Editing a nanobody against a Panagrolaimus Cdc6 C-terminal domain-containing protein

The site on this Cdc6 C-terminal domain-containing protein from Panagrolaimus posed a mixed chemical problem. A helix ending in leucines and a methionine ran into a loop, with polar and charged groups close by. A binder had to cover greasy surface while replacing the hydrogen bonds that any buried polar group would otherwise make with water. All structures and outcomes here were computed rather than measured, with binding judged from the interfaces of predicted complexes.

Target sequence: MPILFTKSLSSHQECLLRSIVQEIRATSLEELDFFLVYDCYHRNSLLMTLEPMEMSSVAGLLSSLQRIGYIDVKCHGLVSRRISLKTSVDEIDYLLRQMKLSNEC

Starting nanobody: QVQLQESGGGLVQPGGSLRLSCAASGSISSIYANGWYRQAPGKQRELVAAIFSSGSIAYADSVKGRFTISRDNAKNTVYLQMNSLKPEDTAVYYCTARLDPYGPTYWGQGTQVTVSS

Co-folded model of the target and the binder:
Amino acid sequence: MPILFTKSLSSHQECLLRSIVQEIRATSLEELDFFLVYDCYHRNSLLMTLEPMEMSSVAGLLSSLQRIGYIDVKCHGLVSRRISLKTSVDEIDYLLRQMKLSNEC
Amino acid sequence: QVQLQESGGGLVQPGGSLRLSCAASGSISSIYANGWYRQAPGKQRELVAAIFSSGSIAYADSVKGRFTISRDNAKNTVYLQMNSLKPEDTAVYYCTARLDPYGPTYWGQGTQVTVSS
């Protein structure tokens, strides 16, 4: 069983994962800088009337998404993180369409 | 179930002011967040302002310093005070509410704001 099938996400985790997918599609990059992901997450949270979490808390959400198996997070030195998907963008898009936030107007 | 009704839109000259209201009705014990969004023809819907139960407020950069969001908890009503209006502010304005971060976002039907000389 894929890890993605067996785990539901919180609204903030889902928003963060949607933001990663959105930035990968927009930039065509294989790895994203954490600050780009955070800026996208911040905007997307507000579009869904969710209060954006602070950067340090979002770093914790990244750890949880990595543990579940959605993403890889690499630390470059002391100050930055690089984020990539563990599986294809299309597979993650499909799973996100089945989740709670995809059903909101 | 929550219903939202916007009011206060209309036609105004550049530099003018309008105050939008959004009244929430239904079974409401508390509100986690309210928001104002706008959509101009042919454009994507965008954030204008949001206010959260924590007291945090967010504004779009394009409206910062000109618009003020506020809430009257006794009336379950959120307001958007719009000052120094510009033609670029012309749009349909929608309000939102979330009762908690896990449930759905409720949307109003929208109110038209037109800024024209």
């Amino acid at each position: 069983m894929p890890i993605l099938f067996t785990k539901s996400l919180s609204s903030h985790q889902e928003c963060l994962l949607r933001s990663i997918v959105q930035e990968i599609r927009a930039t065509s990059l294989e790895e994203l800088d954490f600050f780009l992901v955070y800026d996208c997450y911040h905007r997307n949270s507000l579009l869904m009337t969710l209060e954006p979490m602070e950067m340090s808390s979002v770093a914790g959400l990244l750890s949880s998404l990595q543990r579940i198996g959605y993403i890889d997070v690499k630390c470059h030195g002391l100050v930055s993180r690089r984020i990539s998907l563990k599986t294809s963008v299309d597979e993650i898009d499909y799973l996100l369409r089945q989740m709670k936030l995809s059903n909101e107007c | 179930q929550v219903q939202l009704q916007e009011s206060g839109g209309g036609l105004v000259q550049p530099g003018g002011s309008l105050r939008l209201s959004c009244a929430a009705s239904g079974s409401i014990s508390s509100i986690y967040a309210n928001g104002w969004y706008r959509q101009a023809p042919g454009k994507q819907r965008e954030l204008v302002a949001a206010i959260f139960s924590s007291g945090s407020i967010a504004y779009a950069d394009s409206v910062k310093g000109r618009f003020t969001i506020s809430r009257d908890n006794a009336k379950n009503t959120v307001y958007l005070q719009m000052n120094s209006l510009k033609p670029e502010d012309t749009a349909v304005y929608y309000c939102t509410a979330r009762l908690d971060p896990y449930g759905p976002t409720y949307w109003g039907q929208g109110t038209q704001v037109t800024v024209s000389s």

Residues were numbered sequentially along each chain, not by an antibody scheme. Each round edited the running best, initially the starting nanobody, and was compared with it.

Round 1 made F52L in CDR2, where the binder's Phe52 rested against target Leu46, Leu50 and Glu51. Predicted affinity went sharply down. The variant could not be placed reliably on the target. Leucine kept the hydrophobic character, so the missing ingredient was probably the broad, flat ring.

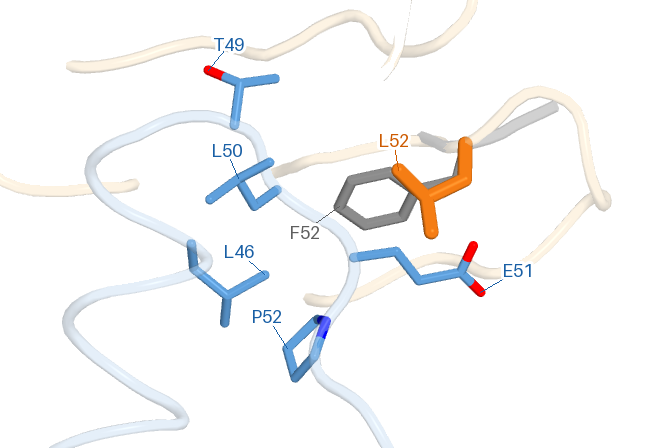
F52L laid onto the earlier pose near target Leu46, Leu50 and Glu51, with the old side chain gray, the new one orange and target residues blue. Only one of the repeated predictions is pictured each time, with dashes for its possible hydrogen bonds; only those that persist from model to model count as bonds in the text.

Round 2 made S56R in CDR2, replacing a serine that hydrogen-bonded to target Glu51. Modelled affinity turned out higher. Arg56 lay against Glu51 and formed a salt bridge with it, so a long, positive side chain appeared to suit this acidic edge. The edit entered the running best.

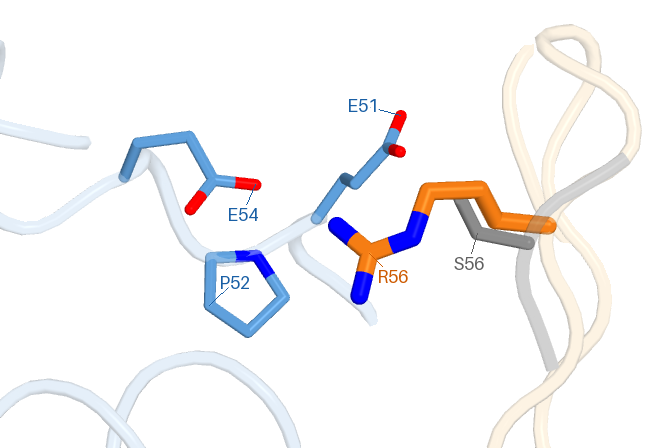
S56R beside target Glu51, Pro52 and Glu54.

Round 3 made G35F in CDR1, at a glycine that only grazed target Thr49. The expected effect on affinity was strongly detrimental. No dependable complex emerged, possibly because there was no room for a ring so close to the target loop.

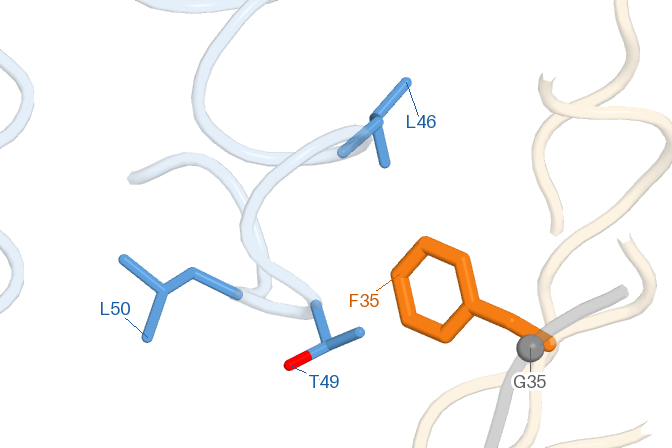
G35F with target Leu46, Thr49 and Leu50.

Round 4 tried F52I, again replacing the ring that covered target Leu46, Leu50 and Glu51. Computed affinity went steeply down. The binding pose became uncertain, as with leucine, suggesting that a branched aliphatic group could not reproduce the ring's fit.

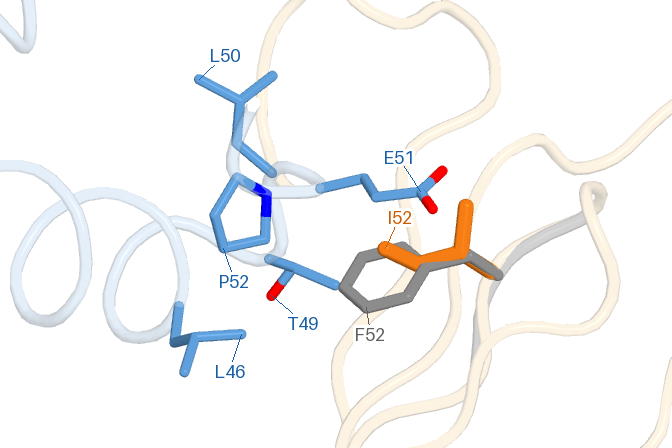
F52I laid onto the earlier pose, near target Leu46, Leu50 and Glu51.

Round 5 made S54N in CDR2, where the serine hydrogen-bonded to target Glu51. Predicted affinity came out lower. Asn54 also bonded to Glu51, and the backbone of binder Tyr102 gained a hydrogen bond to target Ser11, so the contacts did not explain the decline. Serine stayed.

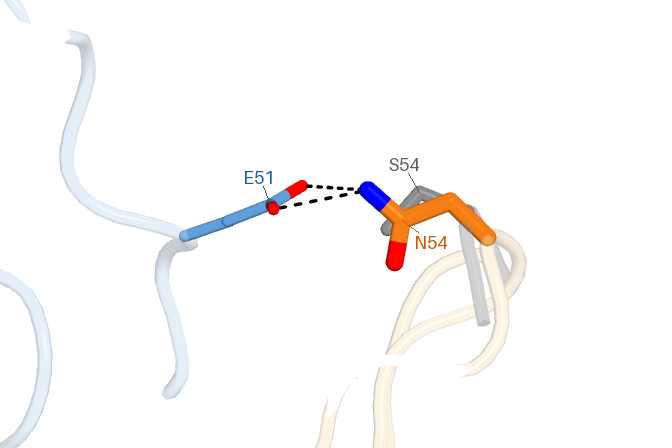
S54N next to target Glu51.

Round 6 combined S54T+R56I, changing the serine that hydrogen-bonded to target Glu51 and the arginine that paired with its charge. The modelled effect on affinity was detrimental. Thr54 kept the hydrogen bond and both new side chains touched Glu51, but the salt bridge was gone. Extra hydrocarbon around a carboxylate may have been unfavorable, though neither edit was tested alone.

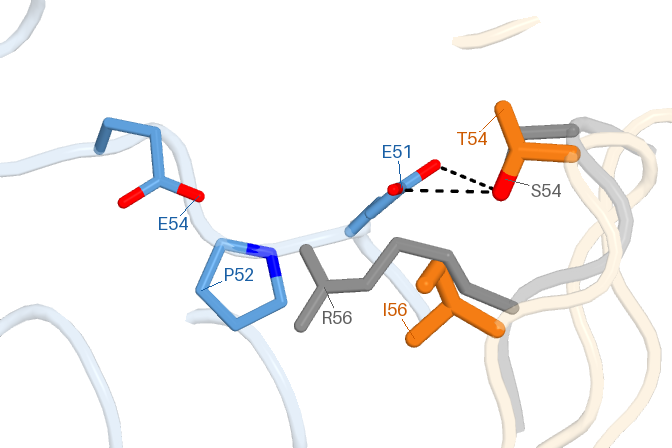
S54T+R56I with target Glu51, Pro52 and Glu54.

Round 7 made A33G+T105N. Ala33 in CDR1 sat against target Thr49, and Thr105 in CDR3 hydrogen-bonded to the backbone of target Met48. Predicted affinity went up. Gly33 scarcely reached Thr49, while Asn105 kept the Met48 bond and added one to Thr49. Binder Tyr32 gained contact with target Glu51, Phe52 with Thr49, and Arg98 bonded to the Thr49 backbone. The target loop may have settled more closely into the binder, but the credit belonged to the pair. Both edits were carried forward.

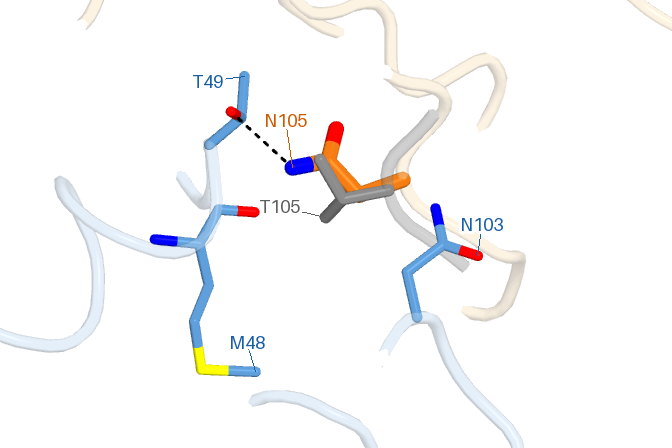
T105N with target Met48, Thr49 and Asn103.

Round 8 made R56G, removing an arginine that in the current model formed salt bridges with target Glu51 and Glu54. Computed affinity turned out essentially unchanged. Gly56 hardly met Glu51, and binder Trp107 lost contact with target Cys105. The lost contacts did not account for this tolerance, which cautioned against attributing round 2 to charge pairing alone. The running best kept Arg56.

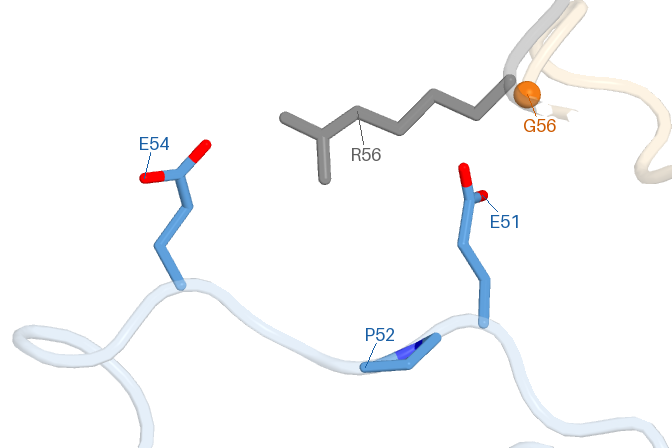
R56G beside target Glu51, Pro52 and Glu54.

Round 9 made Y32K+N105I. Tyr32 in CDR1 lay against target Leu50 and Glu51 and bonded to the latter's backbone, while Asn105 bonded to target Thr49 and the Met48 backbone. The expected effect on affinity was detrimental. Lys32 found no stable partner, and Ile105 touched Met48 and Thr49 without hydrogen bonding. Elsewhere, binder Phe52 reached target Pro52, but Arg56 and Trp107 lost packing. Leaving the loop's polar groups with fewer partners was a plausible cost of either edit.

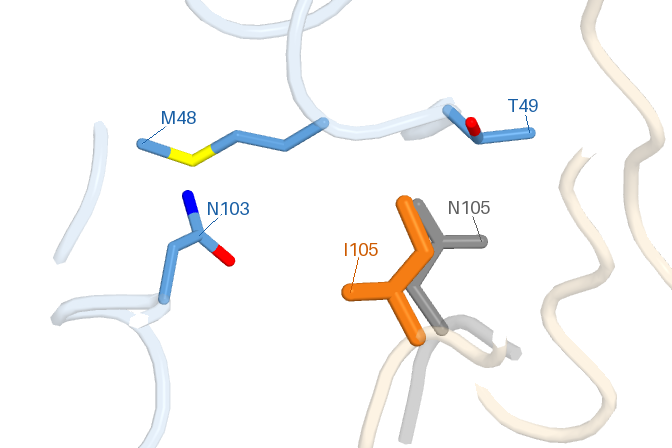
N105I with target Met48, Thr49 and Asn103.

Round 10 tried F52M at the binder ring that now contacted target Leu46, Thr49, Leu50 and Glu51. Modelled affinity went far down. No trustworthy pose was found. Even a flexible hydrophobic chain of similar size apparently could not stand in for the rigid aromatic face.

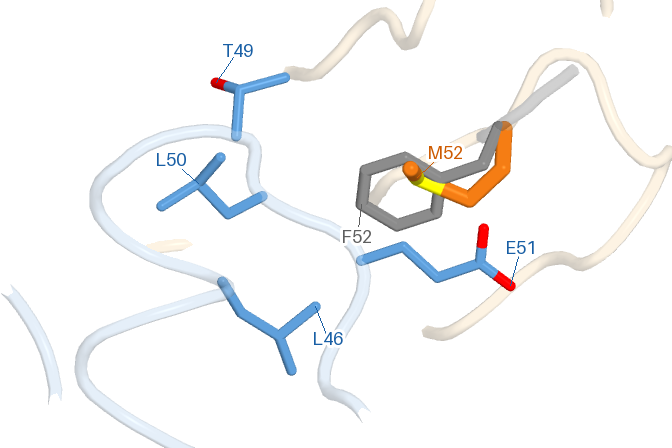
F52M laid onto the earlier pose, with target Leu46, Thr49, Leu50 and Glu51.

Round 11 made A50P+F52G in CDR2, where Ala50 brushed target Leu46 and Phe52 spanned that leucine and the adjoining loop. Predicted affinity came out lower. The nanobody adopted another pose, with its Pro50 against target Phe35 and its Gly52 just reaching Phe35 and Asp39. Losing the ring, constraining the backbone with proline, or both could have undone the original fit.

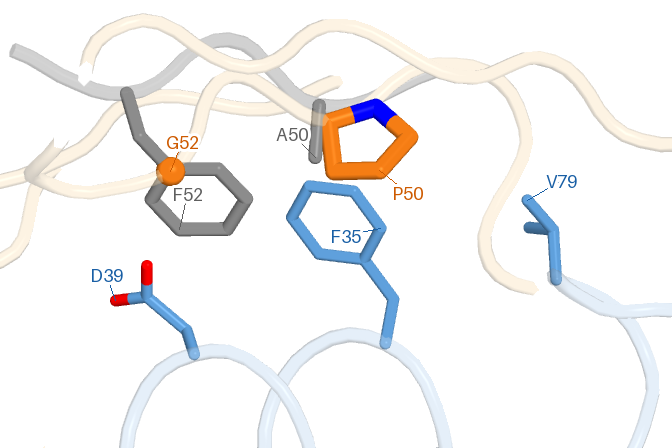
A50P+F52G near target Phe35, Asp39 and Val79, with the old binder laid onto the new pose.

Round 12 made P101L in CDR3, where the proline's backbone hydrogen-bonded to target Ser11. No appreciable effect on affinity was predicted. Leu101 kept that bond, added one between the two backbones and touched target His12. Binder Arg98 and Tyr102 gained contacts with target Ser11 and Leu9, respectively, but Tyr32 lost its packing against Glu51 and Asn105 its bond to Met48. Gains and losses may have cancelled, and proline was retained.

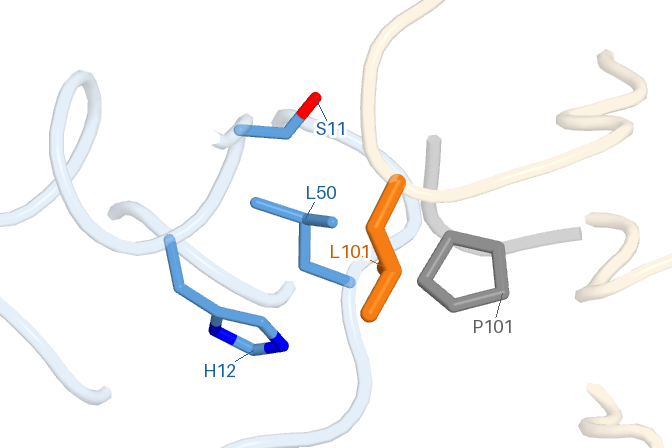
P101L with target Ser11, His12 and Leu50.

Round 13 made G33V+R98S. Binder Gly33 lightly touched target Thr49, while Arg98 in CDR3 lay against target Leu50 and bonded to the backbones of Met48 and Thr49. Computed affinity went down. The pose changed, leaving Val33 against target Tyr94 and Ser98 at that residue's margin. Serine was probably too short to replace arginine's bonds, and valine may have crowded Thr49, but the two effects could not be separated.

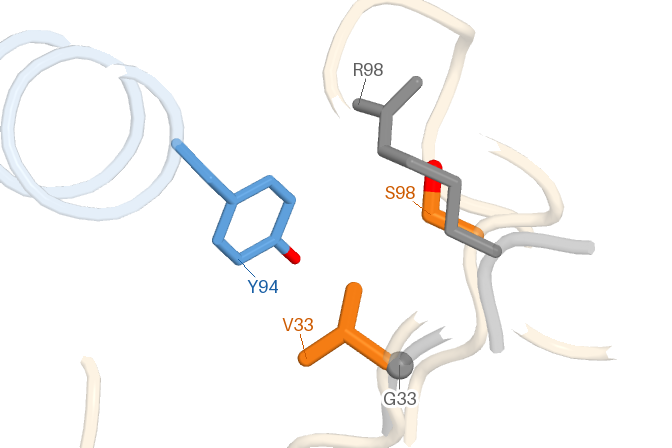
G33V+R98S near target Tyr94, with the old binder laid onto the new pose.

Round 14 made A58Y+Y102D. Ala58 in CDR2 contacted target Leu46, and Tyr102 in CDR3 rested on target Ser10. Modelled affinity turned out higher. Tyr58 spread across target His42, Leu46 and Pro52. Asp102 kept the Ser10 contact, hydrogen-bonded to the side chain and backbone of Ser11, and formed a salt bridge with target Lys100. Wider ring packing on one flank and better polar matching on the other could each have helped. Both edits joined the running best.

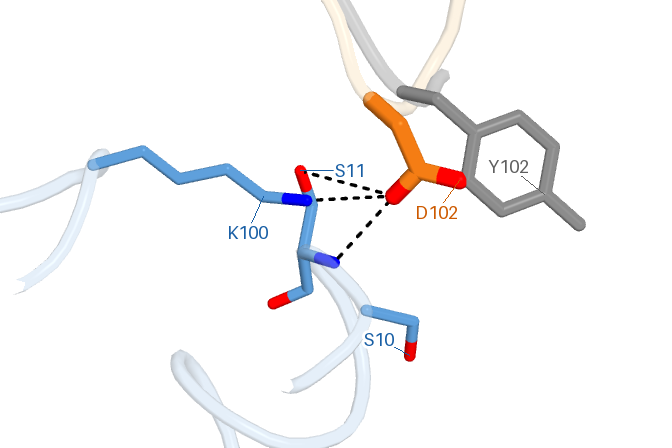
Y102D with target Ser10, Ser11 and Lys100.

Round 15 made N34R+R98Y. Asn34 in CDR1 made only glancing contact with target Thr49, whereas Arg98 held the target's Met48 to Leu50 stretch and now paired with Glu104. The expected effect on affinity was severely detrimental. The complex could not be modelled with confidence. Tyrosine lacked arginine's charge and spread of hydrogen-bond donors, a likely cost, although the bulky new Arg34 might also have interfered.

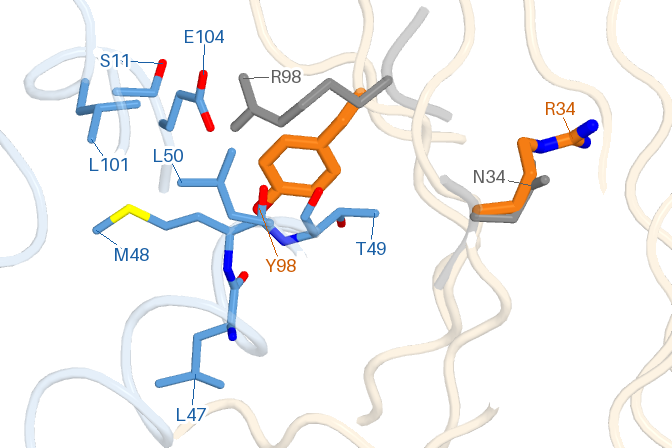
N34R+R98Y laid onto the earlier pose, near target Met48, Thr49, Leu50 and Glu104.

Round 16 made R98F+D102L in CDR3. Arg98 engaged the target's Met48 and Thr49 backbones and Glu104, while Asp102 engaged Ser10, Ser11 and Lys100. Predicted affinity went sharply down. There was no reliable pose to inspect, but neither hydrophobic side chain could supply the former hydrogen bonds or salt bridges, which plausibly explained the drop.

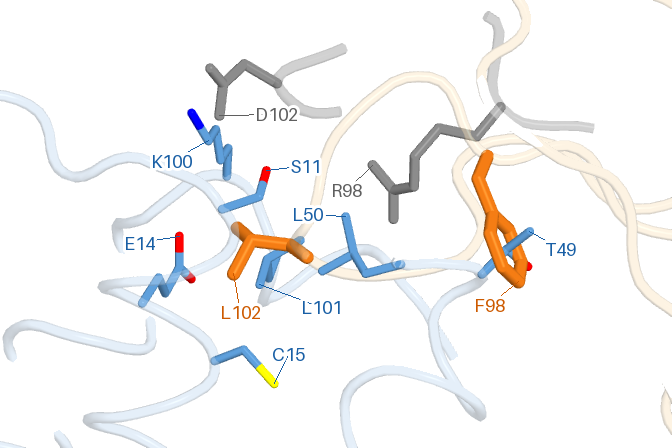
R98F+D102L laid onto the earlier pose, near target Ser11, Thr49, Leu50 and Lys100.

Round 17 made Y32H+G103D. Binder Tyr32 covered target Leu50 and Glu51 and bonded to the Glu51 backbone, and Gly103 in CDR3 skimmed target Glu104. Computed affinity came out about the same. His32 preserved both interactions with Glu51, though it and Arg98 no longer leaned on Leu50. Asp103 remained marginal to Glu104. A smaller ring able to hydrogen-bond seemed adequate in this pairing, but neither edit was kept.

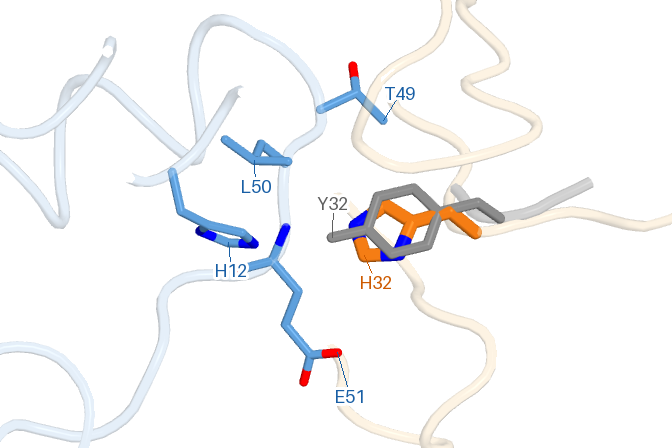
Y32H with target His12, Thr49, Leu50 and Glu51.

Round 18 made F52I+T96K, changing the ring over target Leu46 and the adjoining loop, along with a CDR3 threonine that hydrogen-bonded to target Thr49. The modelled effect on affinity was strongly detrimental. Ile52 touched only Glu51. Lys96 bonded to Thr49 and the Met48 backbone and paired with target Glu104, while the binder's framework Tyr37 traded its bonds to the Leu46 and Thr49 backbones for one to that of target Leu47. The new polar contacts apparently could not offset the disturbed center. Since F52I alone had already fared very poorly, lysine's own effect remained unclear.

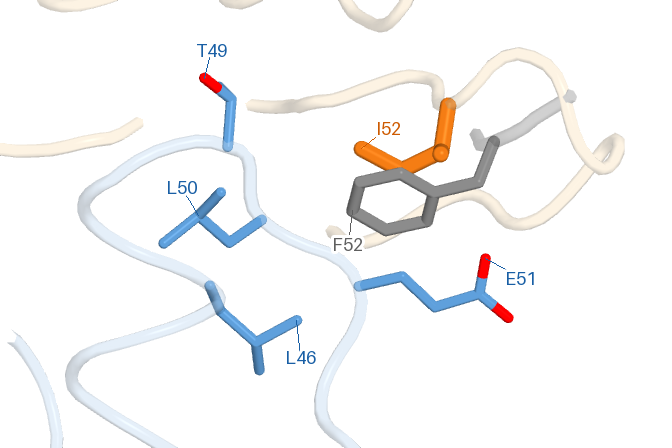
F52I with target Leu46, Thr49, Leu50 and Glu51.

Round 19 made T96E+D102Y, where Thr96 bonded to target Thr49 and Asp102 to target Ser11 and Lys100. Predicted affinity went steeply down. Glu96 still bonded to Thr49, but Tyr102 retained only the contact with Ser10. Binder Tyr37 and Asn105 lost bonds to the target backbone, and Arg98 lost its salt bridge to Glu104. A longer, acidic residue at position 96 may have disrupted this network, compounding the loss of aspartate. The pair was not kept.

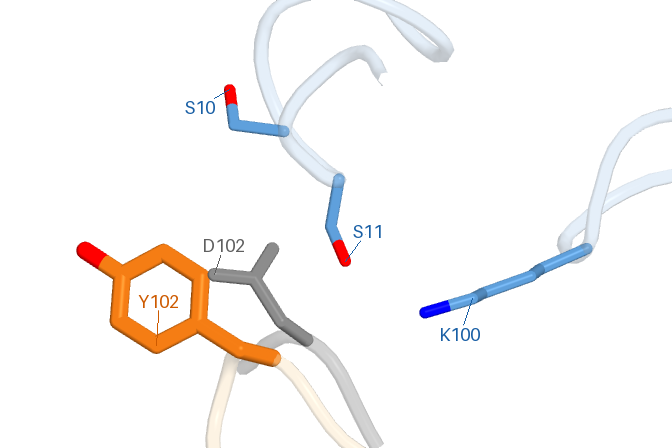
D102Y with target Ser10, Ser11 and Lys100.

The overall best was the design from round 14, carrying A33G+S56R+A58Y+Y102D+T105N. Its interface was modelled with confidence, and it was predicted to bind far better than the starting nanobody.

Final sequence: QVQLQESGGGLVQPGGSLRLSCAASGSISSIYGNGWYRQAPGKQRELVAAIFSSGRIYYADSVKGRFTISRDNAKNTVYLQMNSLKPEDTAVYYCTARLDPDGPNYWGQGTQVTVSS

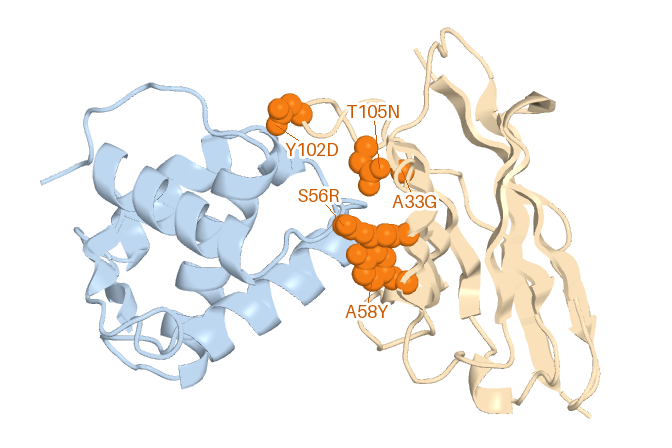
The whole final complex, with the target pale blue, the binder pale orange and the side chains that differ from the start as orange spheres.

Taken together, the predictions favored a binder that covered the target's Leu46 to Glu51 stretch with aromatic rings while satisfying its polar groups. Binder position 52 called for phenylalanine over every replacement tried. Around it, Tyr37, Thr96, Arg98 and Asn105 supplied hydrogen bonds to target Thr49 and the nearby backbone, and the binder's framework Leu47 met target Leu46. Tyr37 and Leu47 were never varied, and Arg98 was replaced only in paired edits, always unfavorably. Position 32 suited a hydrogen-bonding ring, and position 54 a small serine. Gly33 with Asn105, and Tyr58 with Asp102, were favored as pairs, the latter placing a ring by target His42 and an acid by target Ser11 and Lys100.

Binder positions 56 and 101 were more forgiving: arginine beat serine at 56, yet glycine did about as well, and leucine could replace Pro101. The predictions argued against aliphatic substitutes for Phe52 and bulk at Gly35. Less directly, they also disfavored larger residues at 33 and 34, long charged side chains at 96, and hydrophobic replacements for the polar CDR3 residues at 98, 102 and 105.